Client: How does a binder grip a site where oily helix surfaces lie beside loops rich in proline and acidic residues? My target is an O-methyltransferase from Thermomonosporaceae.

Target sequence: MTASTDTAPAGAPPFAPEKVYRLSTAFWHSKMLVSASELGVFARLAEGPATAAQLADRLALRSPALPEFLDALVALGLLERDGDRYRNSAEADYYLVPGKRYYMGTYLAFVDRFMRPTWDGLADVLRTGRPQIPHPQPDGEAPQGEGEEFFEQTYADPQLQRMFVEAQDALSSEIAWELARRLDWTRWTDVVDLGGARGNVVGILLQAHPHLTGTVFDMPPLRPLFDEHMTRLGVADRASYQGGDWFADPLPSGQVLLCGHALHNWNVEQRRTVIAKAYEAVRPGGVFMVYDLMFDPDRRRLNPLLLSLAMTLSVGGSGYAAADCVTWMREAGFTDVETVALQDYDGHTVVIGHKPE

Starting minibinder, 85 residues: DFRKMMKRYMRKMMYLYDKMQKSNGKKRYKYMMKMMKTFQQMQKEFKKYKKDNKDKDSSDDDDDLMKLYEKMERMFMVIMFFFFF

Computed backbone of the complex, before any changes:
């Protein structure tokens, strides 16, 4: 008997709501990951395999649901189980253990605690057109003590600065290795990273290409974090830091200038100013590279659209298309402007402008 | 009172954000760093308040203050995420 001739009962749906089911509970998967990281599961399993009882004791976990929690992590591919003992998957051991080179836990905690709640307001922002971060109030009285004297004590706690640069590194590491792999760096001798923070991108490029020298351009207080990170990566003898201001100071001269995840923070006039300054700082025959989650021509890539919405929900910005970046580069004088799709998970685009000889 | 102080921190943060958005160059950077410092001062005061009041039975006031602190913390963190990193 073949089932191919059977008819479905009258009134039965023609197909299951598979995408609807999957998407309706997708936040469960994210919360499983973040909760395991927060509770220290991956950190403890880096010390060696453990039973559920050993994890419960070590991490002070009292719920009878702990075995299901751990087994769900195995099903998600974050843990492995042999008999009654759990261990980190290779991916979890590499990315989710504090102290590891590519640790992502700081970024995960940030997203869950601060970004996730903004998404609860998606429908409201779409209805009202008002982002969730309050717009600055014009022309009120300055709060007491807000004059120029506040510039005297501008240095932030290094711990807070470290948190932000660690989160940035989680975003930048895969991109940096893709840049190192996808482009022919034998053509160039030096690279400047505009807004390079503690130097994760420059450091990776220098690790991948021993002939390169690199410069990070960013705000002066980040220099100690840069020095620490370049030493950790073993490239300090080929890496330099130039503290400065994107608009007030000359940009460092270089054969390759990089600008990643920065243009969306500025209006069109500011973008044009920075790109014009980059044109002047790129040596003749060199290149300026902008990378970001840029819209493709068809606007079918999900992650650039989601990043754009995340900005709209919160601070009221939006993403931009690779074609917009091409236009801005040509206006500044760059020629042979090309677009390269990286093979990173999120789907970044690099726009490369060439300065004539 | 403490609620008034937290609202002063919110106003200070909004003022600095406005100045930062209207500034280029060294002033923009300086306002960003003042936001970070202001946030850290707010964190210290909130932690002190929680420590000084952990034995008191005033759950409604604590809930409102916790919500205000979390809103300010989220505001700061999201601004920094999108505009400086």
């Amino acid at each position: 008997m073949t089932a191919s001739t059977d008819t479905a009962p009258a009134g039965a749906p023609p197909f299951a709501p598979e995408k609807v089911y999957r998407l309706s509970t997708a936040f469960w998967h994210s919360k499983m990951l973040v909760s395991a990281s927060e509770l220290g599961v991956f950190a403890r399993l880096a010390e060696g395999p453990a039973t559920a009882a050993q994890l419960a004791d070590r991490l002070a976990l009292r719920s009878p649901a702990l075995p299901e929690f751990l087994d769900a992590l195995v099903a998600l591919g974050l843990l492995e189980r042999d008999g009654d003992r759990y261990r980190n998957s290779a991916e979890a051991d590499y990315y989710l253990v504090p102290g590891k080179r590519y640790y992502m836990g700081t970024y995960l905690a940030f997203v869950d605690r601060f970004m996730r709640p903004t998404w609860d307001g998606l429908a409201d922002v779409l209805r009202t057109g008002r982002p969730q971060i309050p717009h600055p109030q014009p022309d009120g009285e300055a709060p007491q003590g807000e004059g120029e004297e506040f510039f005297e004590q501008t240095y932030a706690d290094p711990q807070l600065q470290r948190m932000f640069v660690e989160a940035q590194d989680a975003l930048s590491s895969e991109i940096a290795w893709e840049l190192a792999r996808r482009l022919d760096w034998t053509r160039w001798t030096d690279v400047v990273d505009l807004g390079g923070a503690r130097g994760n991108v420059v450091g990776i490029l220098l690790q991948a290409h021993p002939h390169l020298t690199g410069t990070v351009f960013d705000m002066p207080p980040l220099r100690p974090l840069f020095d620490e990170h370049m030493t950790r990566l073993g490239v300090a003898d080929r890496a330099s830091y130039q503290g400065g201001d994107w608009f007030a100071d000359p940009l460092p001269s270089g054969q390759v200038l990089l600008c990643g995840h920065a243009l969306h923070n500025w209006n069109v006039e500011q973008r044009r100013t920075v790109i014009a300054k980059a044109y002047e700082a790129v040596r003749p025959g060199g290149v300026f590279m902008v990378y970001d989650l840029m819209f493709d021509p068809d606007r079918r890539r999900l992650n650039p659209l989601l990043l754009s919405l995340a900005m709209t929900l919160s601070v009221g910005g939006s993403g931009y298309a690779a074609a917009d970046c091409v236009t801005w580069m040509r206006e500044a004088g760059f020629t042979d402007v090309e677009t390269v799709a990286l093979q990173d998970y999120d789907g970044h685009t690099v726009v490369i402008g060439h300065k004539p000889e | 009172d403490f609620r008034k102080m937290m609202k002063r921190y919110m106003r200070k943060m909004m003022y600095l954000y406005d100045k930062m958005q209207k500034s280029n160059g060294k002033k923009r950077y300086k306002y960003m760093m003042k936001m970070m410092k202001t946030f850290q001062q707010m964190q210290k005061e909130f932690k002190k308040y929680k420590k000084d009041n952990k034995d008191k039975d005033s759950s409604d006031d604590d809930d409102d203050l916790m919500k205000l602190y979390e809103k300010m913390e989220r505001m700061f963190m999201v601004i920094m995420f999108f505009f400086f990193f």

Consultant: It has to suit both chemistries. At the start, the binder's third helix lays methionines and phenylalanines against the target's Phe114, Met115 and Phe164, while its first two helices mostly meet loops. Every verdict on binding is a prediction from a modelled interface, so neither structures nor outcomes are measured.

Client: Which way does binding move with K26R/K34R?

Consultant: Nowhere; the prediction stays flat. Both substitutions are in helix 2. Arg26 keeps the backbone hydrogen bond to target Asp245 and adds a salt bridge to Asp249. Arg34 trades packing against target Phe150 for a salt bridge to Glu146. Such ion pairs may barely repay the cost of shedding water. The starting sequence remains the working design.

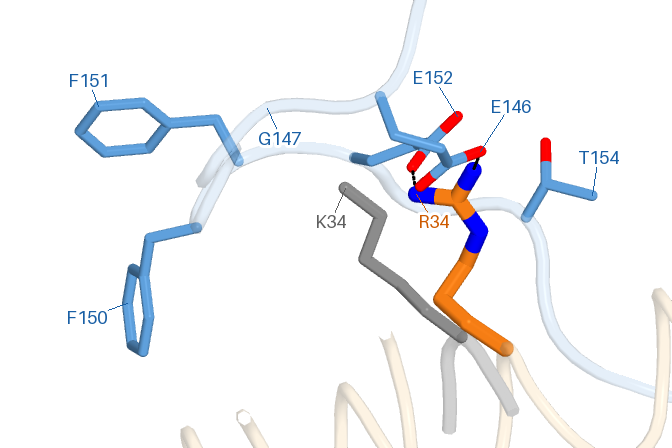
K34R near target Glu146 and Phe150, with the old side chain gray, the new one orange and target residues blue. Here and below, any dashes link polar atoms that lie close in one sampled model; only those that persist from model to model count as bonds in the text.

Client: True or false: the K30R/K34R mutant binds less tightly than the working design.

Consultant: False; predicted binding is roughly equal. In helix 2, Arg30 rests on target Phe151 as the lysine does, and Arg34 pairs with target Glu146 while touching Phe150 and Thr154. Elsewhere, binder Phe84 gains a hydrogen bond and Asn24 loses one. Arginine seems to offer no advantage, and both lysines stay.

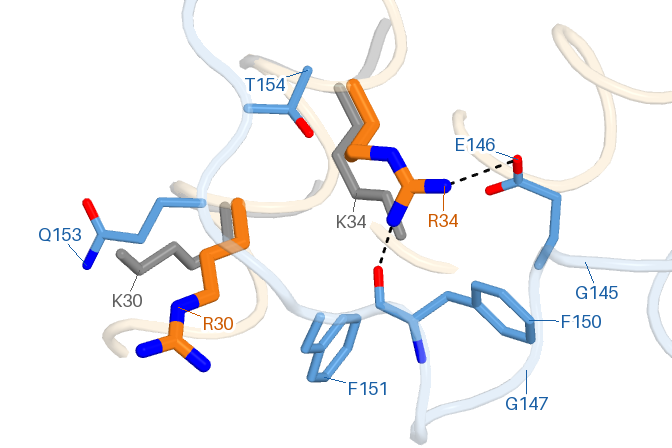
K30R/K34R beside target Glu146, Phe150, Phe151 and Thr154.

Client: What would you expect F82W to do to binding, if anything?

Consultant: Strengthen it, by the prediction. In helix 3, Phe82 sits among the target's Met115, Ala310, Met311 and Val315. Tryptophan keeps those neighbours, reaches target Leu307 and hydrogen-bonds to Ser314, while its backbone hydrogen bond shifts from target Asn265 to His264. The pocket apparently has room for a larger ring and a partner for the indole NH. Trp82 enters the working design.

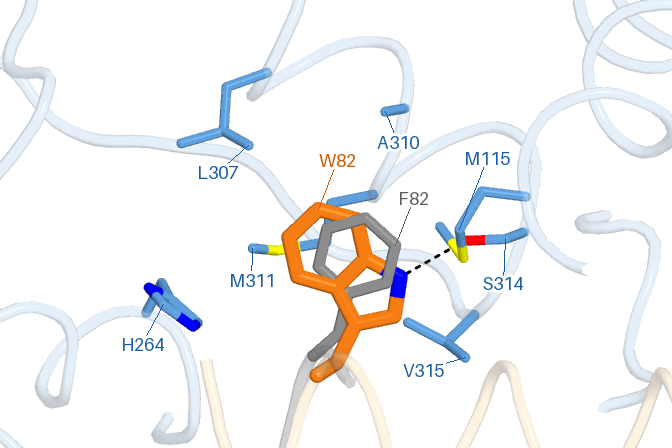
F82W among target Met115, Leu307, Met311 and Ser314.

Client: Should I expect K37V/V78L to boost binding?

Consultant: Yes, a boost is predicted. At position 37 in helix 2, valine touches target Thr154 just as lysine does. In helix 3, Val78 contacts target Met115 and Ile133, whereas Leu78 contacts Phe114 and Met115. The longer leucine may fit that oily patch better, but neither substitution is tested alone. Both carry forward.

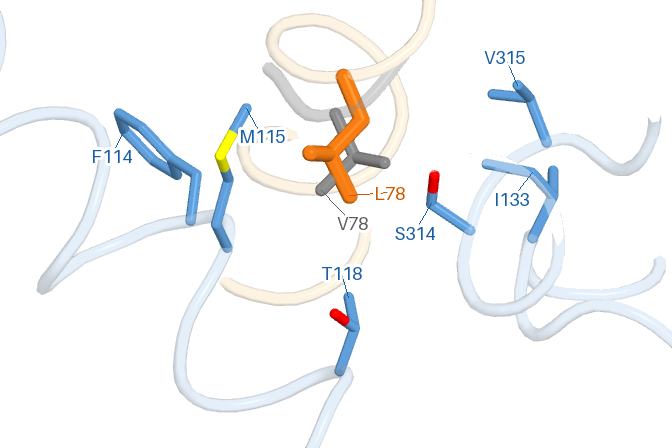
V78L with target Phe114, Met115 and Ile133.

Client: In which direction does M36K/V37E take binding?

Consultant: Steeply downward, in the prediction. In the working design, these helix 2 residues make nonpolar contacts, Met36 with target Ala156 and Leu160, and Val37 with target Thr154. The mutant cannot be placed reliably on the target, so its contacts are unknown. Burying charge against a greasy surface is a plausible cause, though either substitution could be responsible. Neither is kept.

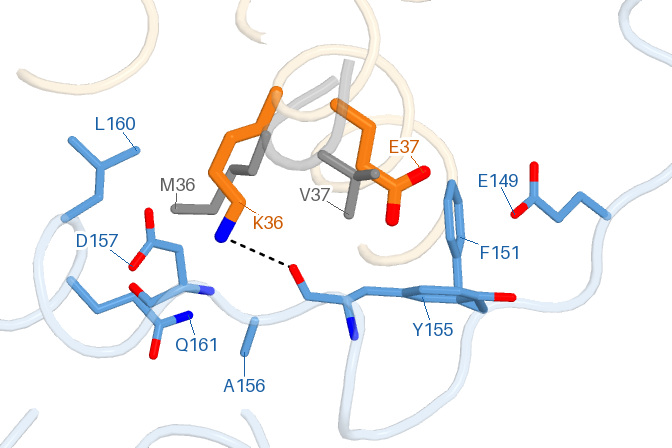
M36K/V37E, drawn with target Tyr155, Ala156, Asp157 and Leu160.

Client: True or false: K12M loosens binding relative to the working design.

Consultant: False; it is predicted to bind more tightly. Lys12, in helix 1, touches target Phe151 in the working design. Methionine keeps that contact and spreads across the target's Pro143, Glu146 and Phe150. Although acidic, this loop offers rings that probably suit a flexible, uncharged side chain. Nearby, binder Arg8 gains a salt bridge to target Glu146. Met12 is adopted.

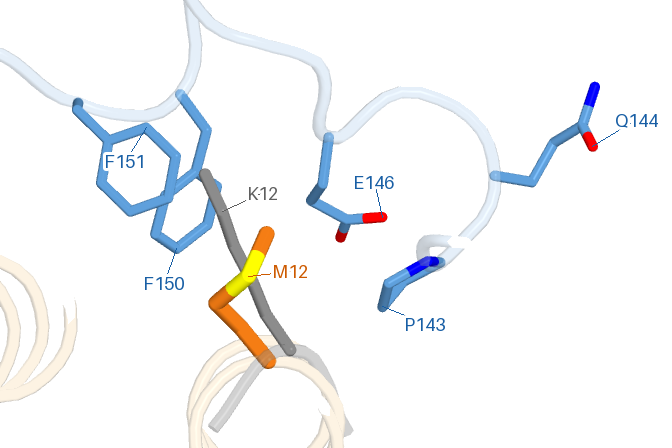
K12M beside target Pro143, Glu146, Phe150 and Phe151.

Client: What effect, if any, would you expect from K26S/F85D?

Consultant: Probably none; computed binding is about the same. Ser26 retains the backbone hydrogen bond to target Asp245 and adds another bond to it. At the binder's tail, Phe85 lies against target Gln168 and Ala197, while Asp85 meets Gln168 and His264 and hydrogen-bonds to His261. Backbone bonds to target Asn265 and His264 disappear, so gains and losses may cancel. The working design is unchanged.

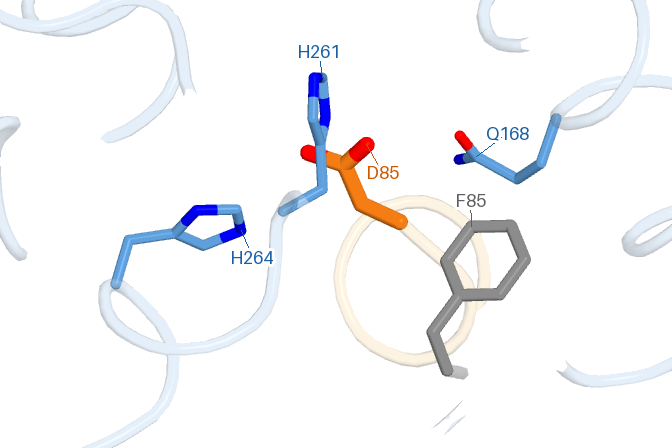
F85D near target Gln168, His261 and His264, with the old binder laid onto the new pose.

Client: Is R8K likely to boost binding?

Consultant: No, expect no change. Arg8 in helix 1 forms a salt bridge with target Glu146, and lysine instead leans on target Phe150. That ion pair therefore looks dispensable, but with nothing gained, Arg8 stays.

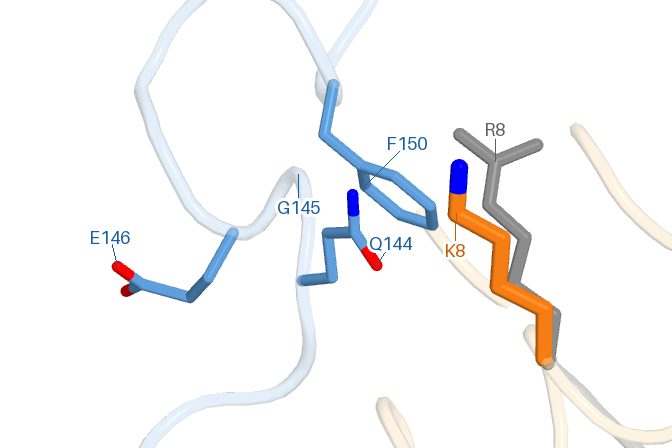
R8K near target Glu146 and Phe150.

Client: Where does binding go with F85H?

Consultant: It stays level in the prediction. Histidine only grazes the target's Gln168, Ala197, Asn265 and their neighbours, where phenylalanine makes firmer contact, and binder Phe84 picks up a backbone hydrogen bond to target Gln168. The terminal phenyl ring seems to contribute little. The substitution is not kept.

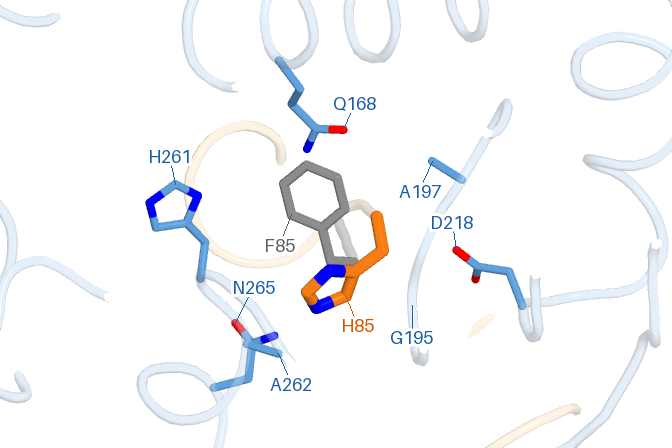
F85H among target Gln168, Ala197, His261 and Asn265.

Client: True or false: the K34F mutant binds less tightly than the working design.

Consultant: True, its predicted binding is weaker. Here Lys34 lies against target Phe151 and forms a salt bridge with Glu148. Phenylalanine touches both but cannot pair with the charge. Binder Lys30 takes up that bridge, yet binder Tyr9 and Met12 lose contact with target Phe150. Since arginine is tolerated in the earlier mutants, position 34 seems to prefer a flexible cation. Lys34 remains.

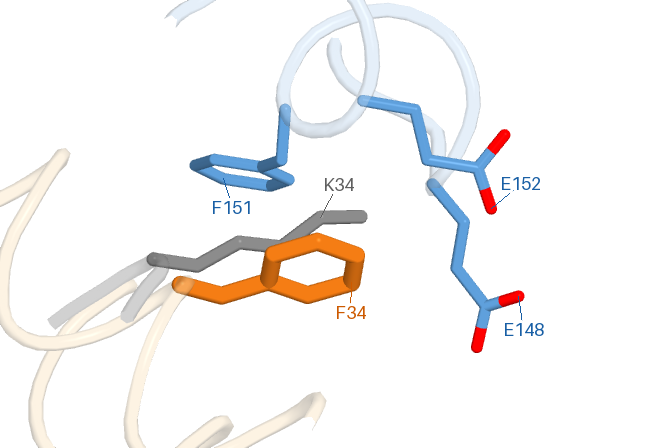
K34F beside target Glu148, Phe151 and Glu152.

Client: Tell me what you expect N24V/F85P to do to binding.

Consultant: I expect it to strengthen binding. In the loop after helix 1, Val24 keeps asparagine's contact with target Phe247 but loses its hydrogen bond to Gln270. Pro85 leaves the target's Gln168, Ala197 and Asn265 for Leu222. Elsewhere, binder Tyr29 gains a hydrogen bond to target Gln161. Valine may suit its aromatic neighbour, and proline may stiffen the tail, but their effects cannot be separated. Both join the working design.

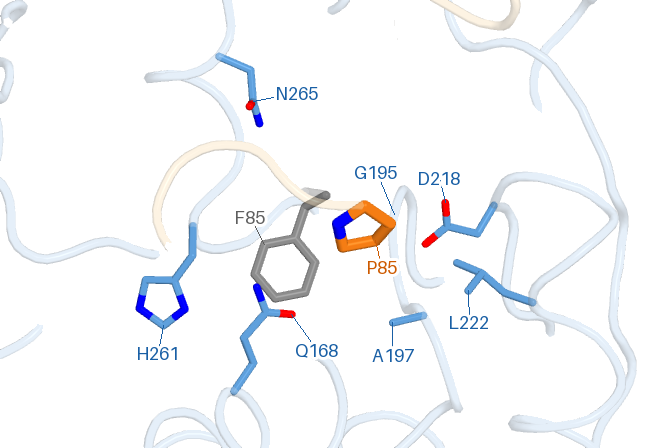
F85P with target Gln168, Ala197, Leu222 and Asn265.

Client: Should I expect a boost from Y15W/M33Q?

Consultant: No, predicted binding holds steady. In helix 1, Trp15 covers much the same target loop as tyrosine, exchanging Glu141 for Pro138. In helix 2, Met33 touches target Gln161, while glutamine hydrogen-bonds to it and to the Ala156 backbone. Those bonds may merely replace bonds to water. Neither substitution carries forward.

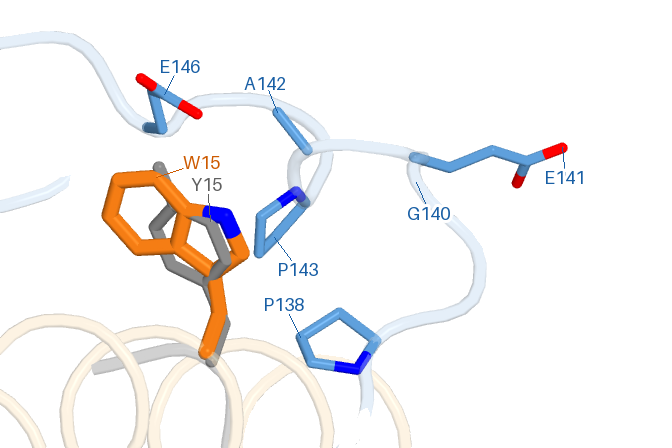
Y15W along target Pro138, Ala142, Pro143 and Glu146.

Client: Which way does M14L/D55G move binding?

Consultant: Neither way, as modelled. Leucine and methionine at position 14 in helix 1 both rest on target Pro134, apparently interchangeably. Binder position 55 lies in a loop and makes no lasting target contact with either residue. The working design stands.

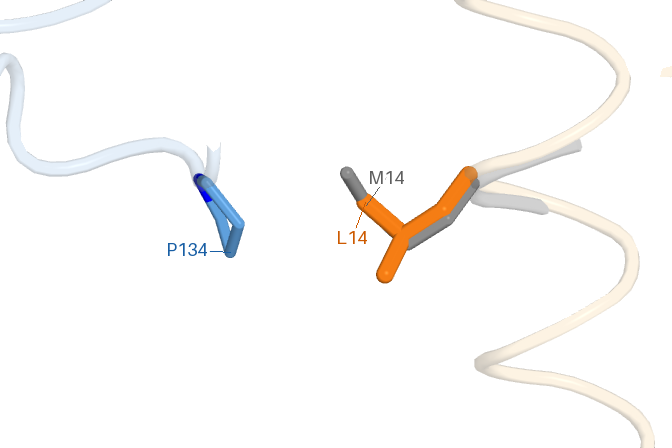
M14L next to target Pro134.

Client: True or false: K22E/P85H weakens binding.

Consultant: True, according to the prediction. Lys22 in helix 1 forms a salt bridge with target Asp139; glutamate loses that contact and may be repelled. His85 gives up proline's contact with target Leu222 for Gln168, His261 and His264, while binder Phe83 comes away from target His264 and Asn265. Either substitution could account for the decline, and both are dropped.

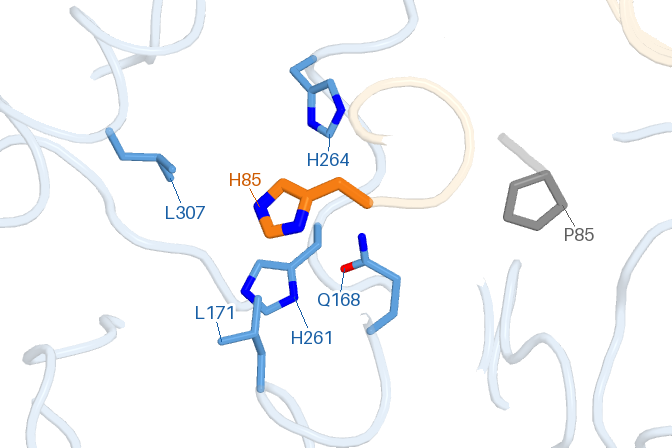
P85H near target Gln168, His261 and His264, with the old binder laid onto the new pose.

Client: Which design is best overall?

Consultant: The one carrying K12M/N24V/K37V/V78L/F82W/F85P. Its predicted binding is far better than the starting design's, and its interface is modelled with confidence.

Final sequence: DFRKMMKRYMRMMMYLYDKMQKSVGKKRYKYMMKMMVTFQQMQKEFKKYKKDNKDKDSSDDDDDLMKLYEKMERMFMLIMFWFFP

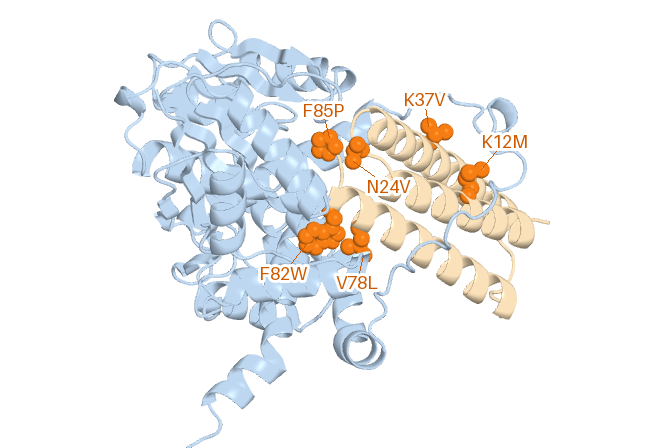
The final complex, with the target pale blue, the binder pale orange and side chains that differ from the start as orange spheres.

Client: What does this target want from a binder?

Consultant: The predictions favor a hydrophobic helix 3, with binder Phe76, Met77, Leu78, Met80 and Phe81 covering the surface around target Phe114, Met115 and Phe164. Two choices have support from single substitutions: tryptophan at binder position 82, bringing bulk and a hydrogen bond to target Ser314, and methionine at 12, against the target loop's rings. Val37 with Leu78, and Val24 with Pro85, are favored only as pairs.

They also favor keeping binder positions 36 and 37 nonpolar, and keeping positive charge at 34 and perhaps 22, facing the acidic loop. The changes to avoid are charging 36 and 37 together, placing phenylalanine at 34, and combining Glu22 with His85. Extra salt bridges or hydrogen bonds alone bring little predicted benefit; the gains come with nonpolar side chains that appear to fit their neighbours better.